# Side-chain substitutions in a minibinder for RsfS

The target was the ribosomal silencing factor RsfS from Micrococcaceae.

Target sequence: MAITELVLSELRTAASAAADKLATNIVGLDVGERLGITDAFLVCSAPSERQIGAIVDEVERQLKEQHDSSPLRREGRGSGTWVLLDYGHMVVHVQHEEERAVYGLDRLYADVAKVDLQLPAEQ

Starting minibinder: SKEIEKREEKLIDKALKHFVEFYKIIKENNDFSEDEFDEKVENLAVIFALIAATRLADILGKEDEEKIEKLKEKLVKLFMKEAKKERKR

A model of the two together, with the target as the first chain:
Amino acid sequence: MAITELVLSELRTAASAAADKLATNIVGLDVGERLGITDAFLVCSAPSERQIGAIVDEVERQLKEQHDSSPLRREGRGSGTWVLLDYGHMVVHVQHEEERAVYGLDRLYADVAKVDLQLPAEQ
Amino acid sequence: SKEIEKREEKLIDKALKHFVEFYKIIKENNDFSEDEFDEKVENLAVIFALIAATRLADILGKEDEEKIEKLKEKLVKLFMKEAKKERKR
């Protein structure tokens, strides 16, 4: 595990923003040693495109307000059922619940360290 | 330089390996039609290509958005070519 305090702080802000918009299955993954192309993933889910959009907007808003951080790139796939926000050392995935099960990000990274997101236990 | 080329190759290789791992997860855990499966694979390829292109731009000196998009497109082609090989195995 090698994520910095800055990355950890940004992950926690993004996770809180996602939770504020009722995202589910919010998981932070310390992928840097295994993946090598970024340091961390934040993965969360929602049951509709509308809620995915609300989560994305809130994540961007809070990261900008609290950390002056904006995504380097964004990508949307599956007609809005998977949105990616690439912050460089952190990548945020907001997926429709059904897409979450299909791609299996949780399964591929089941053995990497999970980040302590400091969220309420009910997620 | 040779150091930059080595870092670039290592990054691309890691991204390609992770793409293949996800390809196998999608294939093993779902019973999609060929068209649905191809769509999921392309979505995966685009996502991993974007992440990899972002890191390549950093290694290459923070190139502009047009160059990053071209890197992403090149990587998508690479990942989709590898997916076709995996399908035939």

Every structure and outcome described here was predicted, and none was measured.

## 1. Thr54Glu

Thr54, in the binder's second helix, lay against the target's Arg73 and Asp86 and hydrogen-bonded to both. Relative to the starting design, Thr54Glu was predicted to weaken the association greatly. No reliable bound structure emerged, leaving the cause uncertain. In this setting, repulsion from Asp86 may have outweighed attraction to Arg73.

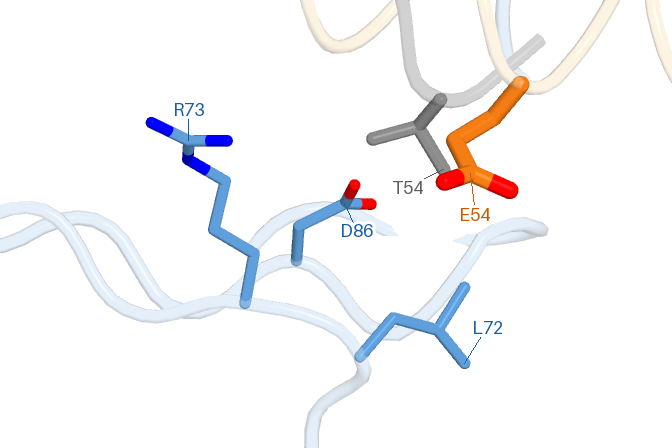
Thr54Glu beside Leu72, Arg73 and Asp86, with the old side chain gray, the new one orange and target residues blue. Only one of the repeated predictions is pictured each time, with dashes for its possible hydrogen bonds; the description keeps to bonds found in a majority of the models.

## 2. Asn43Gln and Thr54Val

Asn43, also in helix 2, hydrogen-bonded to the target's Arg77 and Tyr103, while Thr54 bonded to Arg73 and Asp86. Set against the starting design, this variant was a much weaker predicted binder, and it could not be placed reliably. Valine lacks threonine's hydroxyl and glutamine moves the amide outward, so either might have disrupted hydrogen bonding.

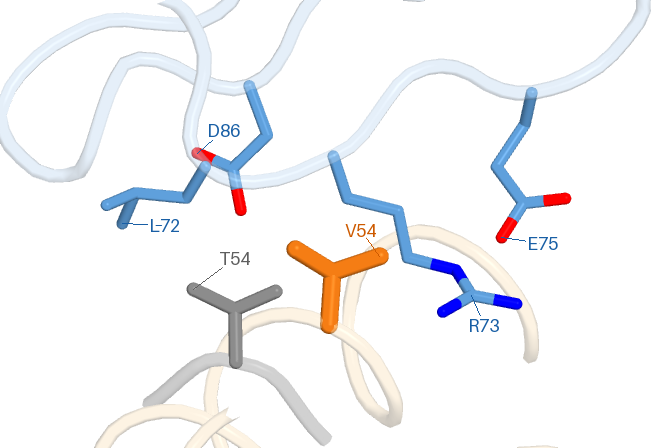
Thr54Val with the target's Leu72, Arg73, Glu75 and Asp86.

## 3. Lys40Trp, Glu42Trp, Ile47Val and Ile68Tyr

In helix 2, Lys40 formed a salt bridge with the target's Glu99 and contacted Val102 and Tyr103, Glu42 grazed Arg77, and Ile47 rested on Arg77, Trp82 and Leu84. Ile68, in helix 3, met Arg73. The variant's predicted engagement with the target faded.

Trp40 only brushed Glu99, Trp42 found no lasting partner, Val47 lost Arg77, and Tyr68 stayed on Arg73. Losing lysine's charge and packing plausibly contributed, though no substitution was isolated.

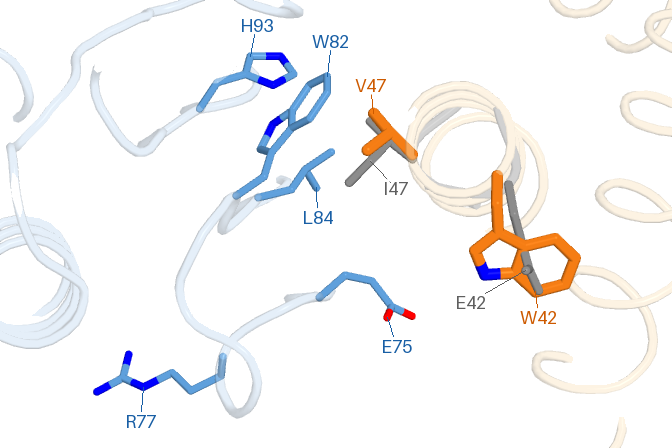
Ile47Val and Glu42Trp with the target's Glu75, Arg77, Trp82 and Leu84.

## 4. Val46Ile and Ile47Ala

Val46, in helix 2, touched the target's Glu75 and Arg77, and Ile47 covered Arg77, Trp82 and Leu84. After both substitutions, the modelled interface was about as stable as before, so the starting design was retained. Ile46 kept only Glu75, Ala47 kept only Trp82, and the binder's Asn43 also released Arg77. Contact with that arginine appeared dispensable.

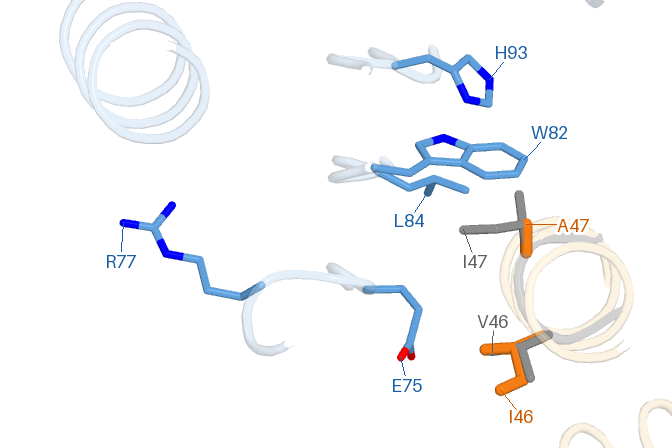
Ile47Ala and Val46Ile with the target's Glu75, Arg77, Trp82 and Leu84.

## 5. Glu21Asp

Glu21, in helix 1, formed a salt bridge with the target's Arg34 and leaned on Leu108. Relative to the starting design, Glu21Asp left the predicted association essentially unaltered and was not kept. The shorter acid still touched Leu108 but lost the bridge, which suggested that this ion pair contributed little.

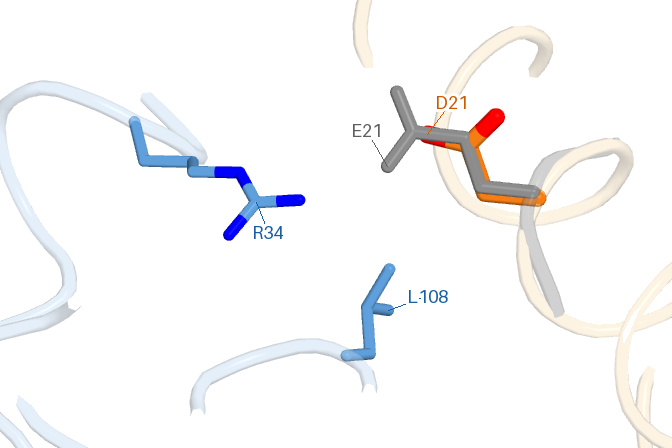
Glu21Asp with the target's Arg34 and Leu108.

## 6. Asn30His

Asn30, in the loop after helix 1, only skimmed the target's Val102. Set against the starting design, the Asn30His variant was predicted to bind about equally well and was not adopted. Histidine settled against Val102 and hydrogen-bonded to its backbone, perhaps gaining no more than it cost to displace water there.

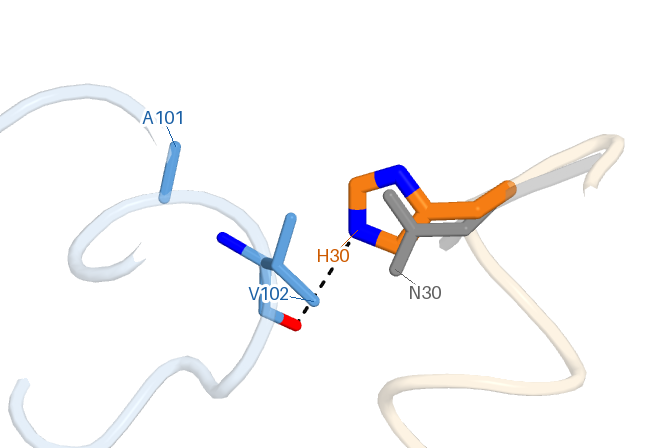
Asn30His with the target's Ala101 and Val102.

## 7. Ile25Leu, Val46Ala, Ile47Phe and Thr54Arg

Ile25, in helix 1, lay on the target's Leu108. Along helix 2, Val46 met Glu75 and Arg77, Ile47 met Arg77, Trp82 and Leu84, and Thr54 bonded to Arg73 and Asp86. Computed engagement with the target declined.

Leu25 and Ala46 made only glancing contacts, Phe47 kept Trp82 and Leu84, and Arg54 shifted to Leu72, giving up the hydrogen bonds. Looser packing and a positive charge near the target's Arg73 were both possible causes.

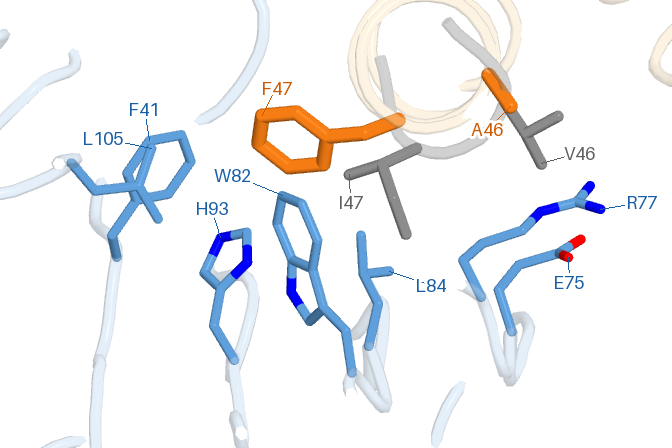
Ile47Phe and Val46Ala with the target's Phe41, Glu75, Arg77, Trp82 and Leu84.

## 8. Phe22Leu, Asn30Tyr, Leu44Pro and Phe48Ala

Phe22, in helix 1, nestled against the target's Leu105, Leu108 and Tyr109, and Asn30 in the loop skimmed Val102. In helix 2, Leu44 touched Tyr103, and Phe48 grazed Leu35 and Tyr109. The resulting interface was predicted to be far less stable, with no dependable binding geometry. Proline could have distorted the helix, while removing two aromatic rings could have hollowed the nonpolar face.

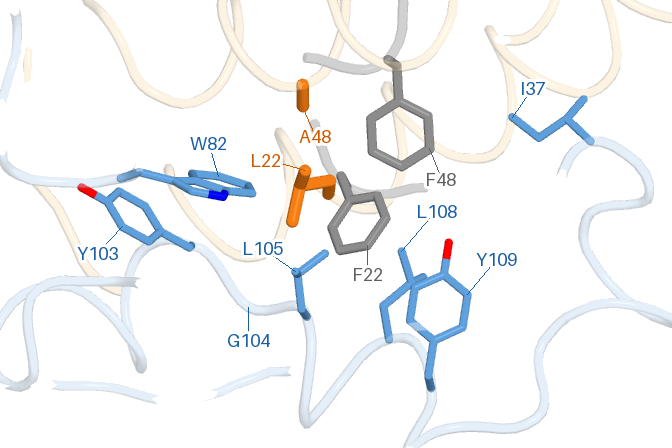
Phe22Leu and Phe48Ala with the target's Ile37, Tyr103, Leu105, Leu108 and Tyr109.

## 9. Ile25Phe, Glu28Asn, Ile47Met and Thr54Glu

In helix 1, Ile25 touched the target's Leu108 and Glu28 had no regular partner. In helix 2, Ile47 covered Arg77, Trp82 and Leu84, and Thr54 bonded to Arg73 and Asp86. Relative to the starting design, these substitutions strengthened the predicted association, giving the best design so far.

Phe25 spread over the target's Tyr103, Gly104 and Arg107, Asn28 stayed unengaged, and flexible Met47 extended its reach to Glu75 and Gly76. Glu54 formed a salt bridge with Arg73, while the binder's Arg55 gained one with Asp86. Thr54Glu alone had fared badly, so the broader packing may have allowed an arrangement that satisfied these charges. No single substitution could be credited.

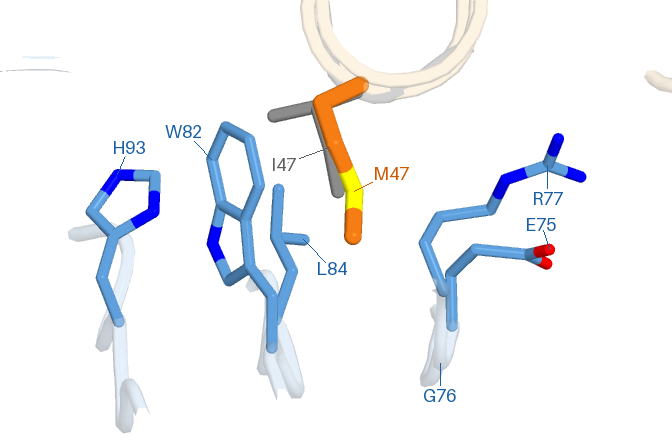
Ile47Met with the target's Glu75, Gly76, Arg77, Trp82 and Leu84.

## 10. Glu21Ala

Glu21 still paired with the target's Arg34. Set against the best design so far, the Glu21Ala variant was a roughly equivalent binder in the prediction and was not kept. Alanine merely brushed Leu108, a further sign that the salt bridge was expendable.

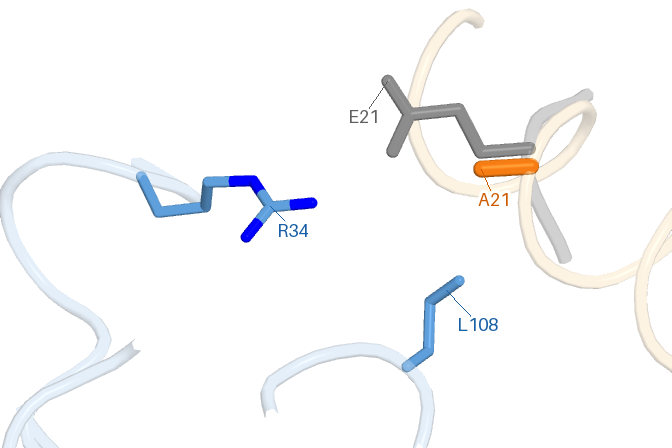
Glu21Ala with the target's Arg34 and Leu108.

## 11. Met47Thr

Met47 stretched across the target's Glu75, Gly76, Arg77, Trp82 and Leu84. With threonine there, predicted engagement fell sharply. Thr47 reached only Trp82, and the binder's Phe25 and Leu44 both lost Tyr103. A short, polar side chain probably suited this largely nonpolar patch poorly. Size alone was an incomplete explanation, since alanine had been tolerated alongside Val46Ile in the starting design.

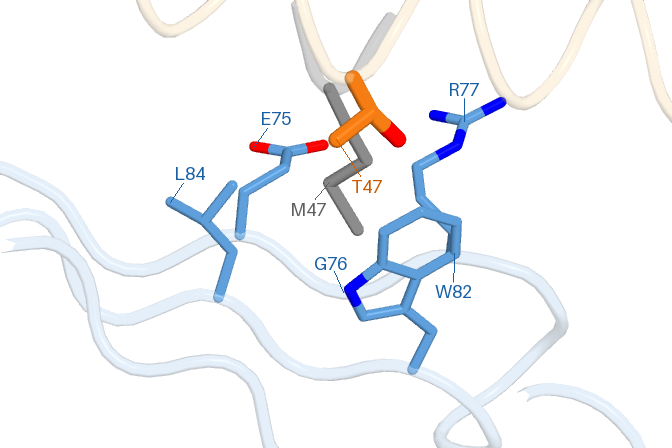
Met47Thr with the target's Glu75, Gly76, Arg77, Trp82 and Leu84.

## 12. Met47Tyr and Arg55Thr

Met47 spanned the patch around the target's Trp82. Farther along helix 2, Arg55 hydrogen-bonded to Thr38 and the backbones of Ile37 and Gly88, and paired with Asp86. The modelled interface after these substitutions was much less stable.

Tyr47 bonded to the Trp82 backbone but lost Gly76 and Arg77, and Thr55 held only Ile37. The binder's Glu54 now lay near the target's Asp86, suggesting that Arg55 had buffered two negative charges, although the tyrosine may have shared the blame.

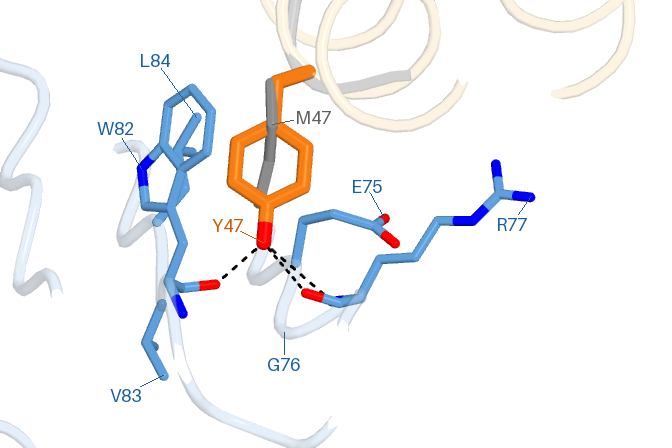
Met47Tyr with the target's Glu75, Gly76, Arg77, Trp82 and Leu84.

## 13. Phe22Leu, Leu44Glu, Glu54Leu and Glu65Pro

Phe22 lay on the target's Leu105, Leu108 and Tyr109, and Leu44 on Tyr103. Glu54 and, from helix 3, Glu65 both paired with Arg73. Relative to the best design so far, the substitutions severely weakened the predicted association, and no credible complex was obtained. Lost salt bridges, an acid on the nonpolar face and a proline in a helix were all plausible causes.

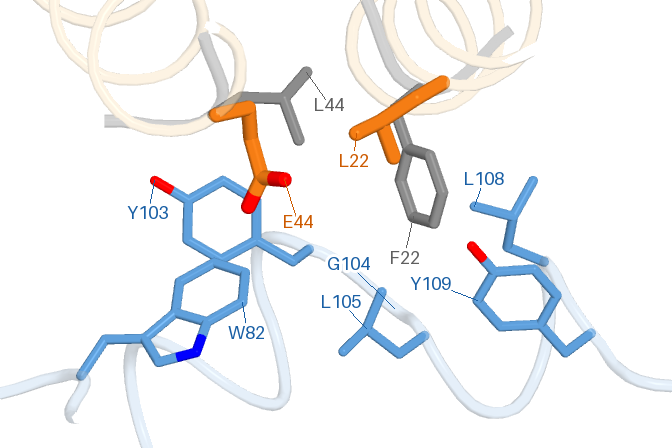
Phe22Leu and Leu44Glu with the target's Trp82, Tyr103, Leu105, Leu108 and Tyr109.

## 14. Phe22Met and Glu42Gln

Phe22 contacted the target's Leu105, Leu108 and Tyr109, whereas Glu42 only grazed Arg77. Set against the best design so far, this variant was predicted to be a comparable binder and was not adopted. Met22 exchanged Tyr109 for Tyr103, and Gln42 remained marginal. A long nonpolar side chain could apparently stand in for the ring.

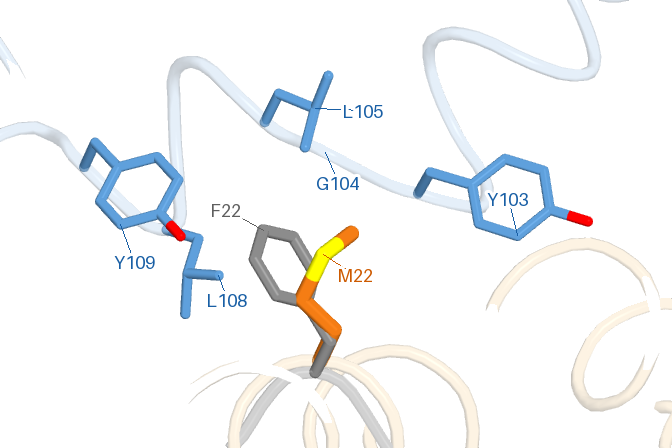
Phe22Met with the target's Tyr103, Leu105, Leu108 and Tyr109.

## 15. Glu42Val

Glu42 made just a passing contact with the target's Arg77. The Glu42Val variant's predicted engagement dropped steeply, and its position on the target was unresolved. So slight a contact did not explain the result. Valine's low helical propensity may have unsettled helix 2.

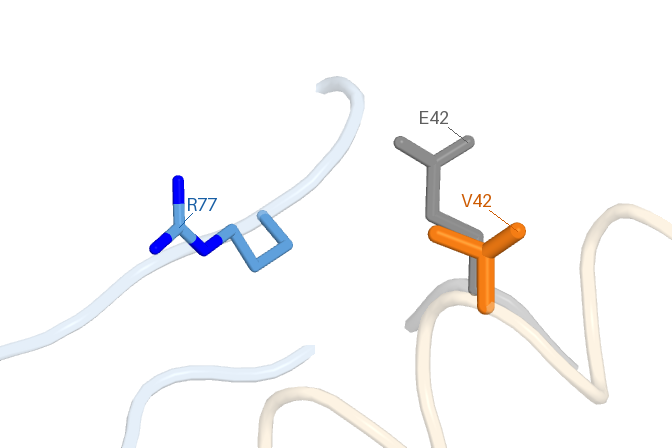
Glu42Val with the target's Arg77.

## 16. Leu50Ser

Leu50, in helix 2, pressed against the target's Arg73 and Glu75. After Leu50Ser, the computed interface was far more stable, and this became the best design so far.

Serine hydrogen-bonded to both residues. Leucine had probably shielded these charged groups from water without compensating them, whereas a small hydroxyl could serve as both donor and acceptor. The gain came even though the binder's Asn43, Val46 and Met47 lost contacts with the target's Arg77.

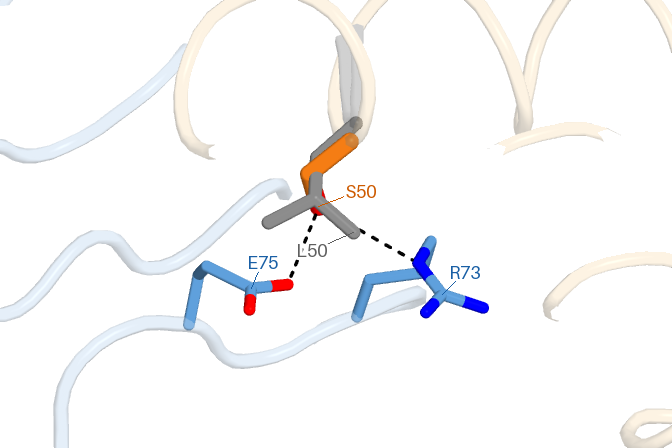
Leu50Ser with the target's Arg73 and Glu75.

## 17. Lys14Asn and Leu44Gly

Lys14, in helix 1, lightly touched the target's Leu35 and Gly36, and Leu44 rested on Tyr103. Relative to the best design so far, the pair strengthened the predicted association and was carried forward.

Asn14 hydrogen-bonded to the backbone of the target's Leu35, as did the binder's His18. Gly44 only skimmed the target's Trp82, but the binder's Phe22 now reached that ring. The new bonds, the room freed by glycine, or both may have seated the binder more closely.

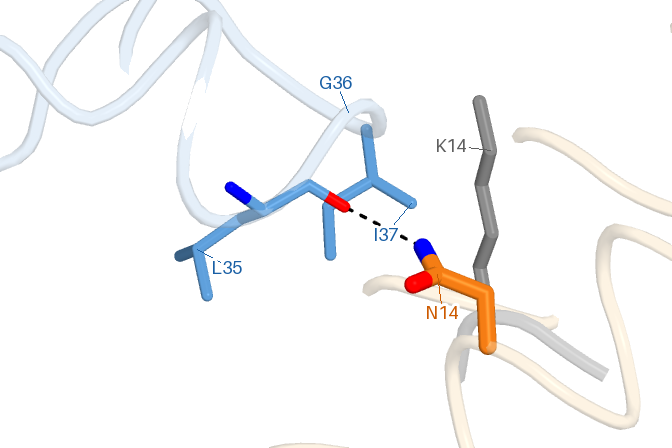
Lys14Asn with the target's Leu35, Gly36 and Ile37.

## 18. Glu21Asp

In this background, Glu21 again paired with the target's Arg34. Set against the best design so far, the Glu21Asp variant was predicted to bind about equally and was not kept. This time aspartate preserved the bridge, so the position seemed tolerant whether or not the pair formed.

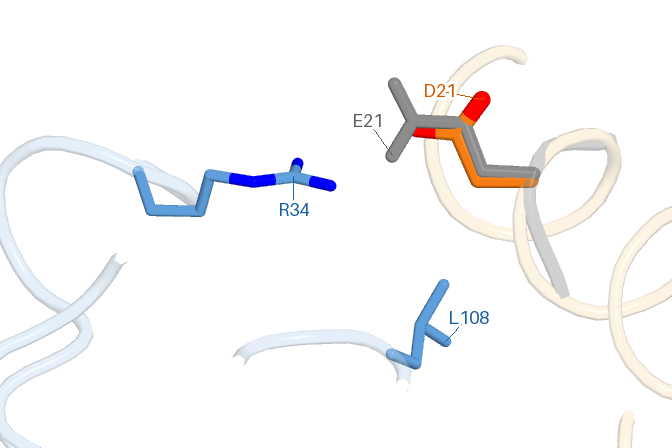
Glu21Asp with the target's Arg34 and Leu108.

## The resulting design and its recognition of RsfS

Variant 17 was the best overall. It combined Lys14Asn, Ile25Phe, Glu28Asn, Leu44Gly, Ile47Met, Leu50Ser and Thr54Glu, and was predicted to bind far better than the starting design, through a confidently modelled interface.

Final minibinder: SKEIEKREEKLIDNALKHFVEFYKFIKNNNDFSEDEFDEKVENGAVMFASIAAERLADILGKEDEEKIEKLKEKLVKLFMKEAKKERKR

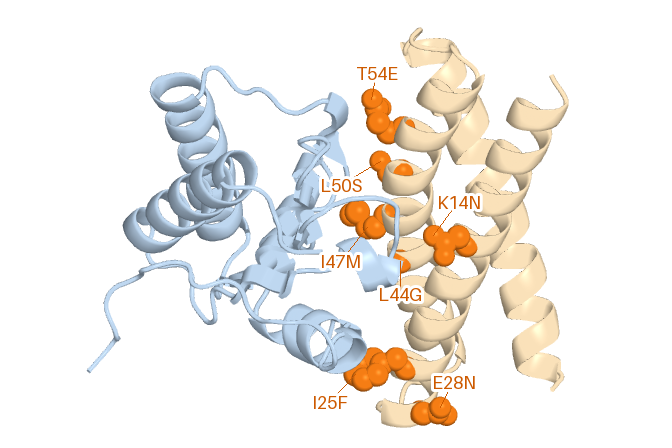
The final complex, with the target pale blue, the binder pale orange and side chains differing from the start as orange spheres.

The predictions favored broad nonpolar cover of the target's Trp82, Leu84, Tyr103, Leu105 and Leu108, supplied by the binder's Phe22 (or methionine), Phe25 and Met47. Beside them, Ile51 rested on the target's Ile37, Phe41, Leu84 and Val91.

Charged parts of the target favored polar partners. The clearest case was a small hydroxyl at binder position 50, bonding to Arg73 and Glu75. The best design also set Glu65 against the target's Arg73, Arg55 against Asp86 and Lys40 against Glu99, and used Asn14 and His18 to bond to the Leu35 backbone, though none of these was varied alone. Positions 21 and 30 mattered little for the residues tried.

The predictions argued against threonine at position 47, valine at 42, leucine at 50, and glutamate at 54 without accompanying changes. Helical prolines and the loss of Lys40 or Arg55 also appeared unfavorable, but only on the evidence of variants carrying other substitutions.